The target is a DUF6922 domain-containing protein from Bacteroidota: MIQSNKPAFNPRIFWDVDYDQLDVDTKTEFVIVRVFERGDTPDIRKCRKYFGDQKITDTLLNTKHLSKREHLE

The starting binder is a nanobody: DVQLVESGGGLVNPGGSLRLSCAASGRTSSTPYMGWFRQAPGKEREFVVAIDRNGRTVDAVSLEGRFTISRDNAKNTVYLQINSLRPEDTAVYYCASLFGVGRGRRITDALVPYWGQGTLVTVSS

This is the structural model for those sequences.
């Protein structure tokens, strides 16, 4: 089933997957982390609208506790 | 779930100094990055300065170091020291919590999930 509410992010930030086949509701952490690492302001705003700020905050906090790679640019 | 309360605003003479405070409460584990934005009359809200839990800071280049942020993790409070105040510094100053993002990202209001109510700083002209 095609997700009708699926955010339309800049396709450049999902270079390594087929975003059209990706279920953003089961791969939430992957999507959020990717958008905040690689996305532009419009992608961030779409991500916030879809997932909500609390979910995003919690997701990003867990990621920072898991890897020093969060400091790469 | 996170409440941010600013204090310390007021009327000051040019050349004066002010110290603003922002106390965070609620889910303070959700505030790894805290900072300040300001909005002058008729202008868009602009980034001033931010600090992480380790004391690392980033500030807006145009402010030429007149704004210093510090953090007391035990009190969940950040402070903004504003020196050499000018009439153009007149604005509402907002405390902000910022998302945890990778390094090198430009800081805009799109990165702010939680805002304080604002505290007015007026520099007489």
């Amino acid at each position: 089933m095609i997700q009708s509410n699926k955010p339309a992010f800049n396709p450049r930030i999902f270079w390594d997957v087929d975003y059209d086949q990706l279920d953003v509701d089961t791969k939430t952490e992957f999507v959020i982390v990717r958008v905040f690492e690689r996305g532009d302001t419009p992608d961030i705003r779409k991500c916030r609208k879809y997932f909500g700020d609390q979910k995003i905050t919690d997701t990003l906090l867990n990621t920072k506790h898991l890897s020093k790679r969060e400091h790469l640019e | 779930d996170v409440q941010l309360v600013e204090s310390g605003g007021g009327l000051v003479n040019p050349g004066g100094s002010l110290r603003l405070s922002c106390a965070a409460s609620g889910r303070t584990s959700s505030t790894p990055y805290m900072g300040w934005f300001r909005q002058a009359p008729g202008k868009e809200r602009e980034f001033v300065v931010a600090i992480d839990r380790n004391g690392r800071t980033v500030d807006a280049v145009s402010l030429e170091g007149r704004f210093t942020i510090s953090r007391d993790n035990a009190k969940n409070t950040v402070y903004l020291q504003i020196n050499s105040l000018r009439p153009e510094d007149t604005a509402v100053y907002y405390c902000a919590s910022l998302f945890g993002v990778g390094r090198g990202r430009r800081i805009t209001d799109a990165l702010v999930p939680y805002w304080g109510q604002g505290t007015l700083v007026t520099v007489s002209s």

The site is largely helical. The target offers hydrophobic side chains at Phe36, Ile44, Ile56, Leu60 and Leu61, with charged Arg45, Arg48, Asp53 and Asp58 around them, and the nanobody meets it mainly through CDR3, with help from CDR1. Residues are numbered sequentially along each chain rather than by an antibody scheme, and mutations are always in the binder. All structures and binding effects here are computed, and none has been measured.

The first variant adds Gly100→Pro and Ala110→Val, both in CDR3, to the starting design, and is predicted to be much the weaker binder. Gly100 only grazes the target's Leu60, while Ala110 lies against the target's Arg45 and hydrogen-bonds to its Arg48 through the backbone. The variant has no reliable pose, so either a stiffer loop or crowding at 110 could be responsible. The starting design remains the running best.

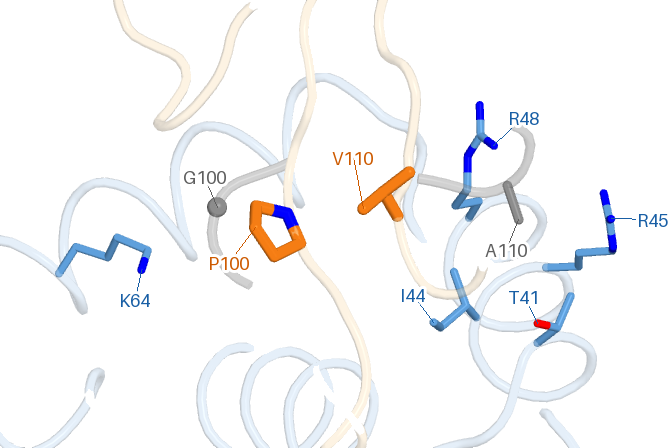
Ala110→Val and Gly100→Pro overlaid on the earlier pose near the target's Arg45, Arg48 and Lys64, with old side chains gray, new ones orange and target residues blue. Each close-up shows one of several predicted models, with close polar atoms joined by dashes; the text follows the consensus of the predictions, so the two can differ.

Relative to the running best, Ser30→Gly and Pro32→Ile in CDR1, with Gly100→Pro, are predicted to bind better. The CDR1 contacts change little: position 30 still brushes the target's Thr57 and Leu61, and position 32 still rests on Leu61. Pro100, however, packs against the target's Leu60 and Leu61, plausibly covering hydrophobic surface that glycine leaves open. Since proline is tolerated here, suspicion for the previous loss falls on Val110. All three mutations are carried forward.

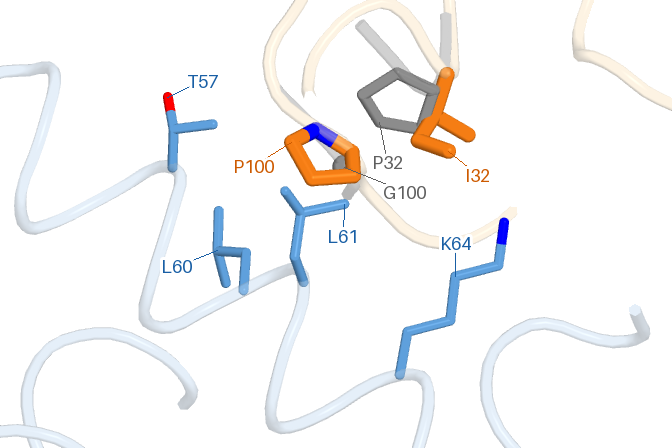
Gly100→Pro and Pro32→Ile beside the target's Thr57, Leu60 and Leu61.

With Ser29→Met, Phe99→Lys and Arg105→Val installed, the binder is expected to be far inferior. No dependable pose emerges. Ser29 hardly meets the target, but Phe99 sits among its Phe36, Arg48, Asp53, Ile56 and Leu60, and Arg105 hydrogen-bonds to the backbone of its Phe36 and Gly39. Lysine probably suits that partly hydrophobic pocket poorly, and valine's side chain cannot donate hydrogen bonds.

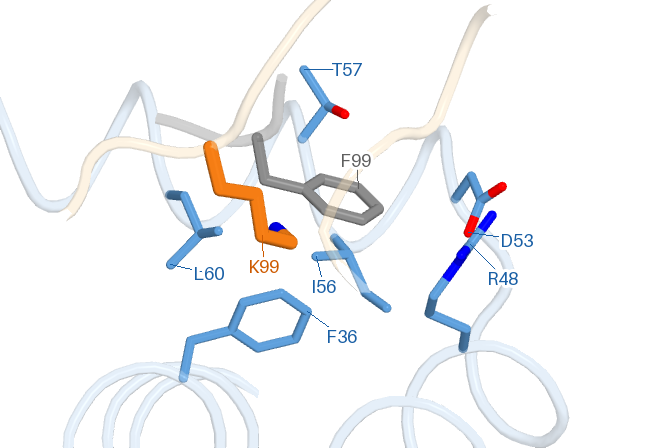
Phe99→Lys overlaid on the earlier pose among the target's Phe36, Arg48, Asp53, Ile56 and Leu60.

Phe99→Leu, Arg105→Gly and Pro113→Tyr make a much looser binder in the prediction. Leu99 no longer reaches the target's Ile56 and Leu60, Gly105 loses arginine's hydrogen bonds, and Tyr113 lies against the target's Asp53 as proline does. The binder shifts, bringing Pro100 onto the target's Thr57 and Ala110 onto its Thr41, which apparently does not offset those losses.

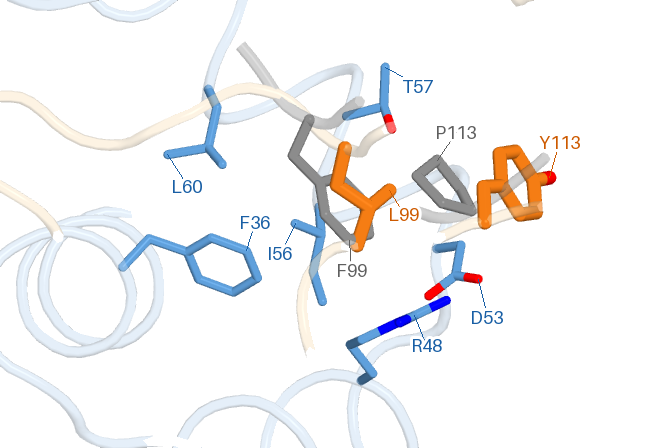
Phe99→Leu and Pro113→Tyr with the target's Phe36, Asp53, Ile56 and Leu60.

The Val101→Gln, Ala110→Val variant is predicted to be far weaker than the running best. It cannot be placed reliably on the target. Val101 has only a slight contact with the target's Phe36 to lose, and this is the second large loss involving Val110. A branched side chain may fit badly beside the target's Arg45, though neither variant tests it alone.

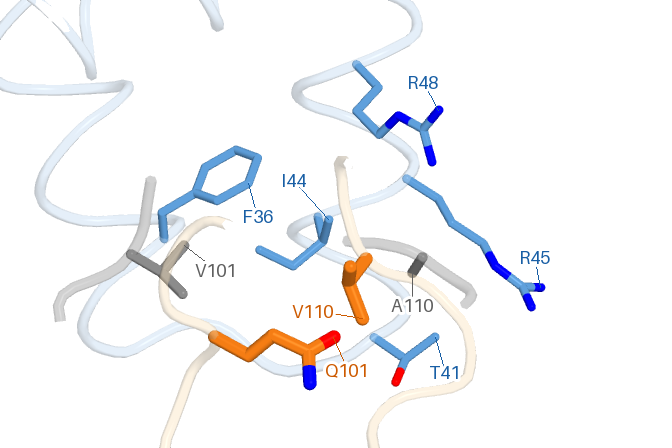
Ala110→Val and Val101→Gln near the target's Phe36, Ile44, Arg45 and Arg48.

Against the running best, Pro100→Gly, Arg105→Pro and Leu111→Asp are expected to bind far worse. The model finds no convincing pose. The mutations remove Pro100's packing and Arg105's hydrogen bonds, and put a carboxylate where Leu111 lies against the target's Phe36 and Ile44. Burying a charge on such a surface is usually costly.

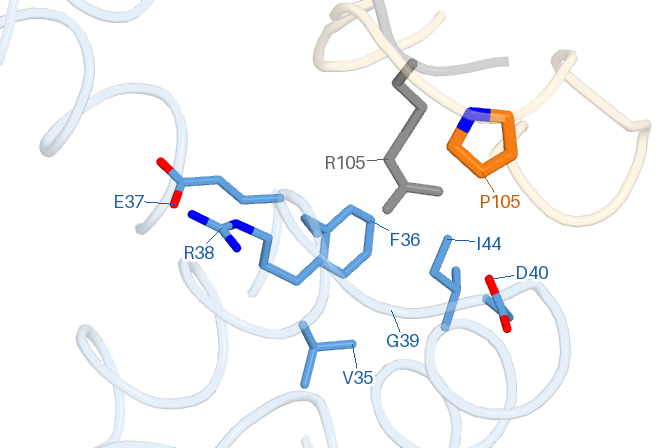
Arg105→Pro overlaid on the earlier pose beside the target's Phe36, Arg38, Gly39 and Asp40.

With Gly30→Trp, Phe99→Tyr and Arg103→Phe installed, the predicted binder is inferior. Trp30 gains packing on the target's Gln54, Thr57 and Leu61, and Tyr99 keeps most of the pocket contacts while hydrogen-bonding to the target's Arg48 and Asp53. Position 103 trades a glancing contact with the target's Leu72 for one with its Glu70. These contacts look favorable and do not explain the loss.

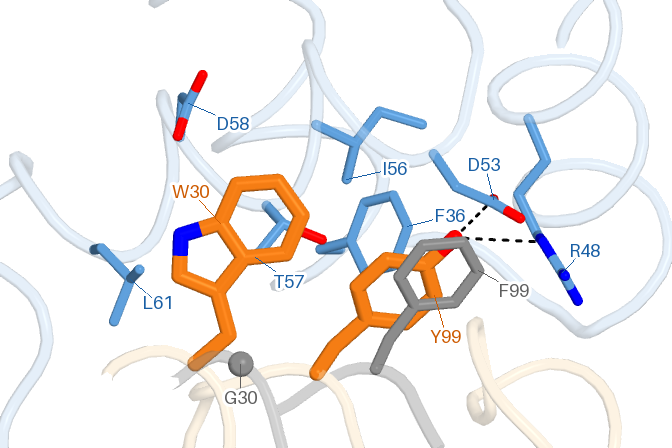
Phe99→Tyr and Gly30→Trp with the target's Arg48, Asp53, Thr57 and Leu61.

Phe99→Arg, Val112→Ser and Pro113→Glu are predicted to loosen binding greatly. No trustworthy pose remains. Val112 bonds to the target's Arg48 through its backbone, which serine could also do, so the charges are likelier causes. Arg99 would sit near the target's Arg48 and hydrophobic residues, and Glu113 beside its Asp53.

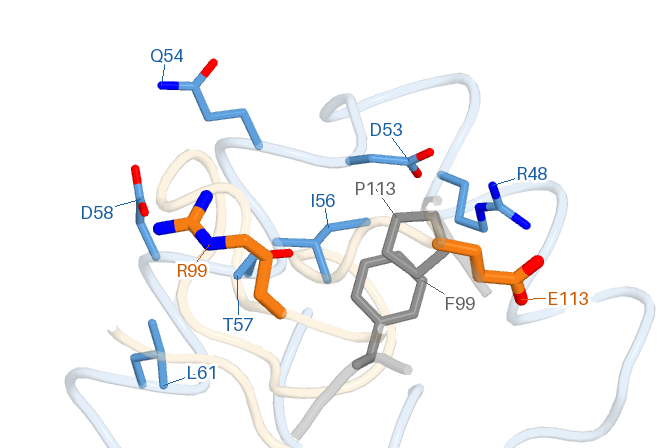
Phe99→Arg and Pro113→Glu overlaid on the earlier pose near the target's Arg48, Asp53 and Ile56.

The Arg103→Asn, Asp109→Tyr variant is modelled as a weaker binder than the running best. Position 103 gives up only a faint contact with the target's Leu72. At 109, a salt bridge with the target's Arg45 becomes a hydrogen bond from neutral tyrosine, and the missing charge pair is the more plausible cost.

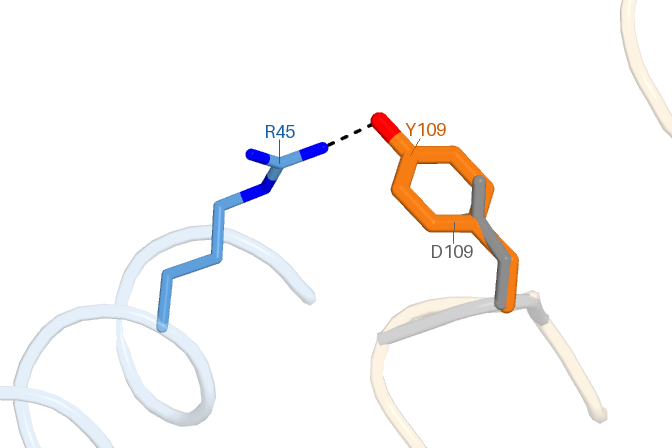
Asp109→Tyr beside the target's Arg45.

Relative to the running best, Gly30→Ser, Asn54→Gly and Pro113→Ile are predicted to bind about the same. Position 30 stays at the fringe, position 54 in CDR2 has no lasting contact either way, and Ile113 only skims the target's Asp53 and its neighbors. The pose moves, with Ala110 gaining the target's Thr41 and Arg105 losing its bond to the target's Phe36. The running best is retained.

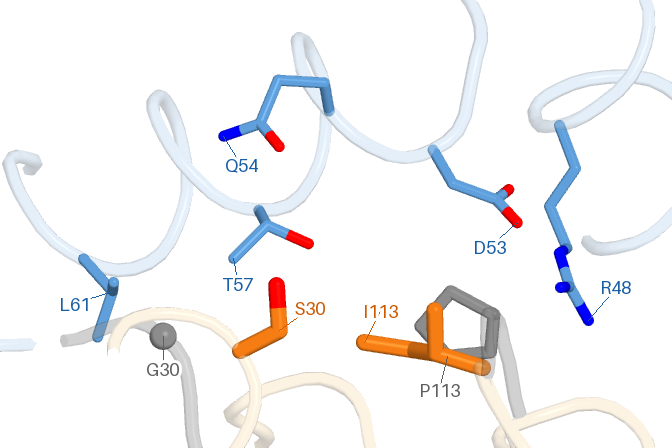
Pro113→Ile and Gly30→Ser near the target's Arg48, Asp53, Gln54 and Thr57.

With Ala110→Leu, Leu111→Tyr and Val112→Glu installed, the binder is expected to be greatly inferior. It has no credible pose. The original three residues lie against the target's Phe36, Ile44 and Arg45 and make two backbone hydrogen bonds to its Arg48. Enlarging all three may keep the backbone from approaching that closely.

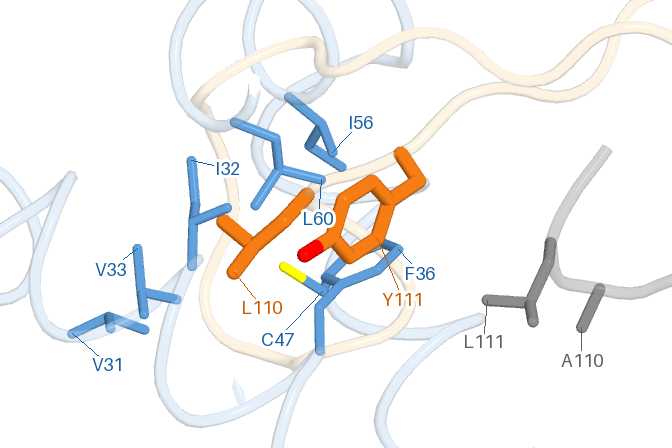
Leu111→Tyr and Ala110→Leu overlaid on the earlier pose near the target's Phe36, Ile56 and Leu60.

Arg27→Leu and Gly30→Glu leave the binder neither tighter nor looser in the prediction. Leu27 abandons a salt bridge with the target's Asp58, and Glu30 just grazes its Leu61. That CDR1 salt bridge seems dispensable, perhaps because water competes for it. Neither mutation is kept.

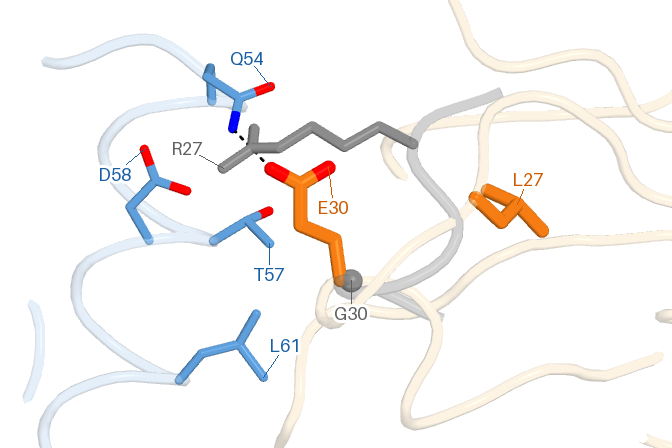
Gly30→Glu and Arg27→Leu beside the target's Thr57, Asp58 and Leu61.

The Arg56→His, Phe99→Trp variant is predicted to be a stronger binder than the running best. Position 56 in CDR2 merely trades light contacts, from the target's Glu73 to its His71. Trp99 keeps all of phenylalanine's packing and adds a hydrogen bond to the target's Thr57, making it the likelier contributor. Nearby, Gly102 gains a backbone-to-backbone bond with the target's Phe36, Arg105 moves from the target's Phe36 and Gly39 to its Arg38, and Pro100 leaves the target's Leu61. This variant becomes the running best.

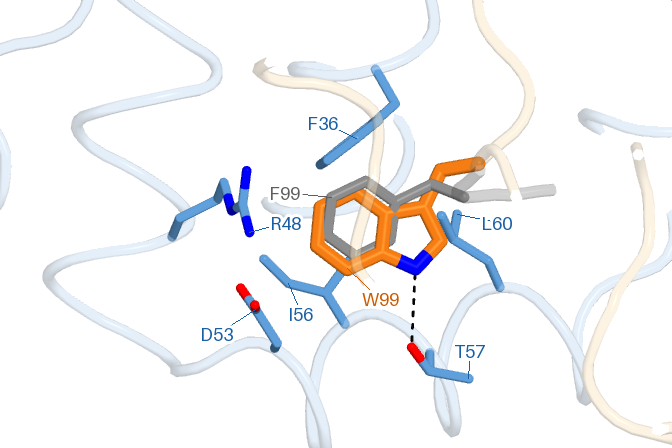
Phe99→Trp among the target's Phe36, Arg48, Asp53, Ile56, Thr57 and Leu60.

Compared with the running best, Ile32→Thr and Arg105→Lys are expected to bind about equally. Thr32 has less contact with the target's Leu61 than isoleucine does. Lys105 reproduces arginine's packing and hydrogen bond to the backbone of the target's Arg38, and its salt bridge with the target's Asp40, suggesting that either long, positive side chain serves. The running best is unchanged.

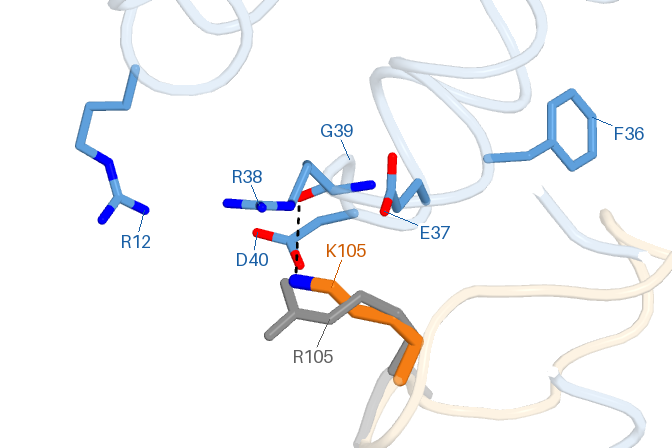
Arg105→Lys beside the target's Arg38, Gly39 and Asp40.

With Val58→Trp, Val101→Arg and Ala110→Asp installed, the model gives an inferior binder. Trp58 in CDR2 keeps the target's Leu72 but loses its Glu73. Arg101 exchanges scattered light contacts for a hydrogen bond to the backbone of the target's Gly39. Asp110 forms a salt bridge with the target's Arg45, but Asp109 loses its own, so the new charge appears only to take over an existing interaction.

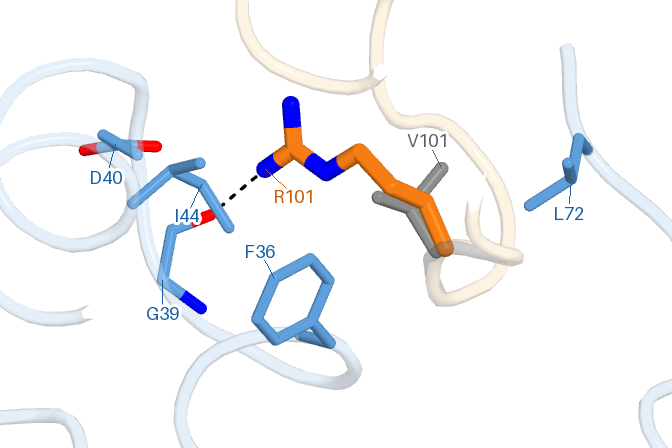
Val101→Arg near the target's Phe36, Gly39, Asp40 and Ile44.

Trp99→Phe, Pro100→Gly and Leu111→Gly are predicted to make the binder far looser. Phe99 stays in the pocket without the bond to the target's Thr57. The glycines give up packing on the target's Leu60 and Leu66 at position 100, and on its Phe36 and Ile44 at 111. The pose slides and Gly102 loses its bond, while Arg105 leaves the target's Arg38 for its Phe36 and Ile44, and Thr108 bonds to its Thr41. Lost hydrophobic contact and a more flexible loop probably both contribute.

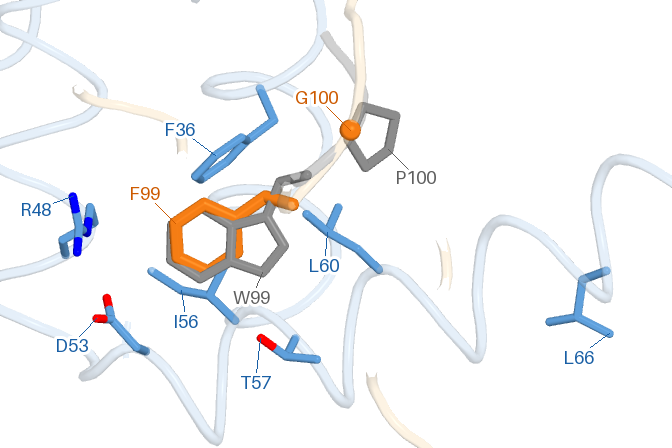
Trp99→Phe and Pro100→Gly with the target's Phe36, Thr57, Leu60 and Leu66.

The Trp99→Phe, Val101→Glu, Gly102→Ser variant is expected to be much weaker than the running best. Phe99 lacks the bond to the target's Thr57 and yields its Leu60 to Glu101, a poor partner for leucine. Ser102 loses the backbone bond with the target's Phe36, perhaps because that geometry favors glycine. In the shifted pose, Arg105 gives up the target's Arg38 and Asp40 and returns to its Phe36 and Gly39.

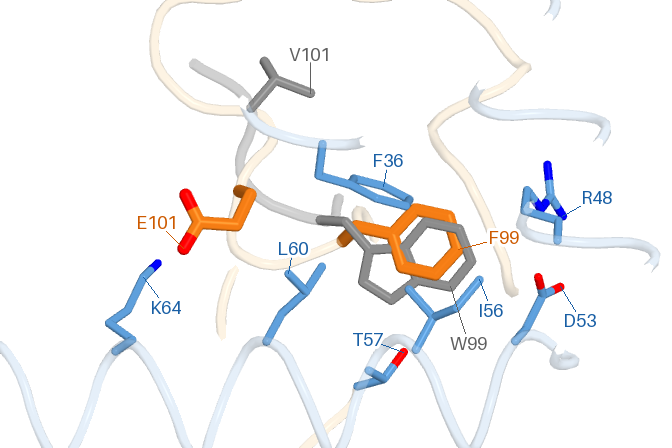
Trp99→Phe and Val101→Glu near the target's Phe36, Thr57, Leu60 and Lys64.

Relative to the running best, Gly30→Phe, Tyr33→Lys and Leu111→Val are predicted to bind better. Phe30 packs on the target's Gln54 and Thr57, where glycine offers almost nothing. Lys33 drops tyrosine's contacts with the target's Glu70 and Leu72, and Val111 keeps the target's Ile44 but not its Phe36. Phe30 is the only evident gain, yet Trp30 packs similarly in a variant predicted to be weaker, so the credit is uncertain. All three mutations are carried forward.

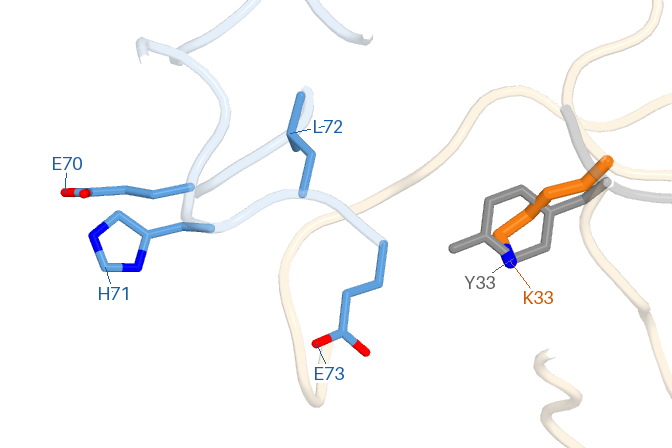
Tyr33→Lys beside the target's Glu70, His71, Leu72 and Glu73.

With Ala110→Lys and Pro113→Ile installed, the binder is expected to be far inferior. Lys110 leaves the target's Arg45 and Arg48 for a salt bridge with its Asp40, while position 113 remains marginal. The binder moves, gaining CDR1 contacts with the target's Asp53 and Gln54 but bringing Lys33 near the target's like-charged Lys64 and breaking hydrogen bonds from Trp99, Gly102 and Arg105. Ile113 appears earlier without a net penalty, which points to Lys110, possibly repelled by the two arginines.

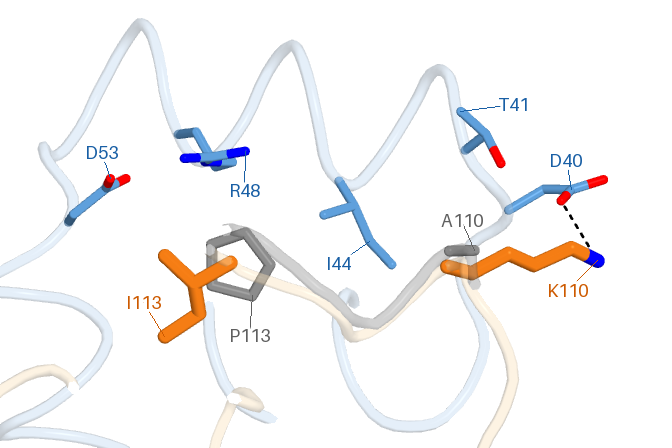
Ala110→Lys and Pro113→Ile near the target's Asp40, Arg48 and Asp53, with the old binder overlaid on the new pose.

The best design overall carries Ser30→Phe, Pro32→Ile, Tyr33→Lys, Arg56→His, Phe99→Trp, Gly100→Pro and Leu111→Val. It has a confidently modelled interface and is predicted to bind far better than the start: DVQLVESGGGLVNPGGSLRLSCAASGRTSFTIKMGWFRQAPGKEREFVVAIDRNGHTVDAVSLEGRFTISRDNAKNTVYLQINSLRPEDTAVYYCASLWPVGRGRRITDAVVPYWGQGTLVTVSS

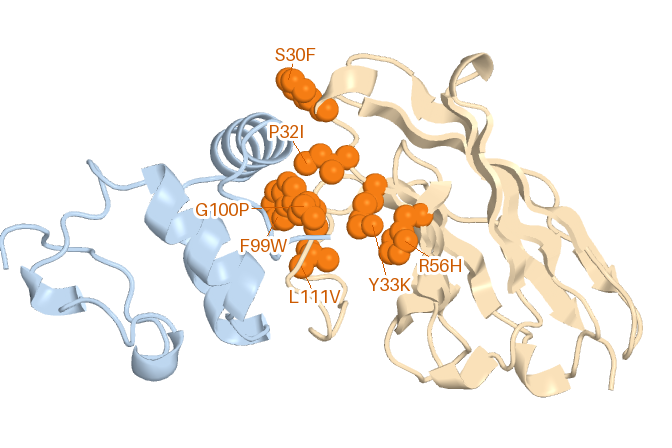
The final complex, with the target pale blue, the binder pale orange and side chains that differ from the start as orange spheres.

The predictions favor an interface carried by CDR3, though every variant combines mutations and individual preferences are inferred. Binder position 99 is best served by tryptophan, which fills the pocket around the target's Phe36, Ile56 and Leu60 and bonds to its Thr57. Proline at 100 and glycine at 102 accompany it. Position 105 favors arginine or lysine toward the target's Arg38 and Asp40, and 109 favors aspartate toward its Arg45. Alanine at 110 and valine at 112 keep the backbone bonded to the target's Arg48, with valine or leucine at 111 against its Ile44. CDR1 is more forgiving, with Phe30 and Ile32 covering the target's helix from Gln54 to Leu61. The predictions argue against charged or smaller residues at 99, anything larger than alanine at 110, a charge or glycine at 111, and losing the positive charge at 105.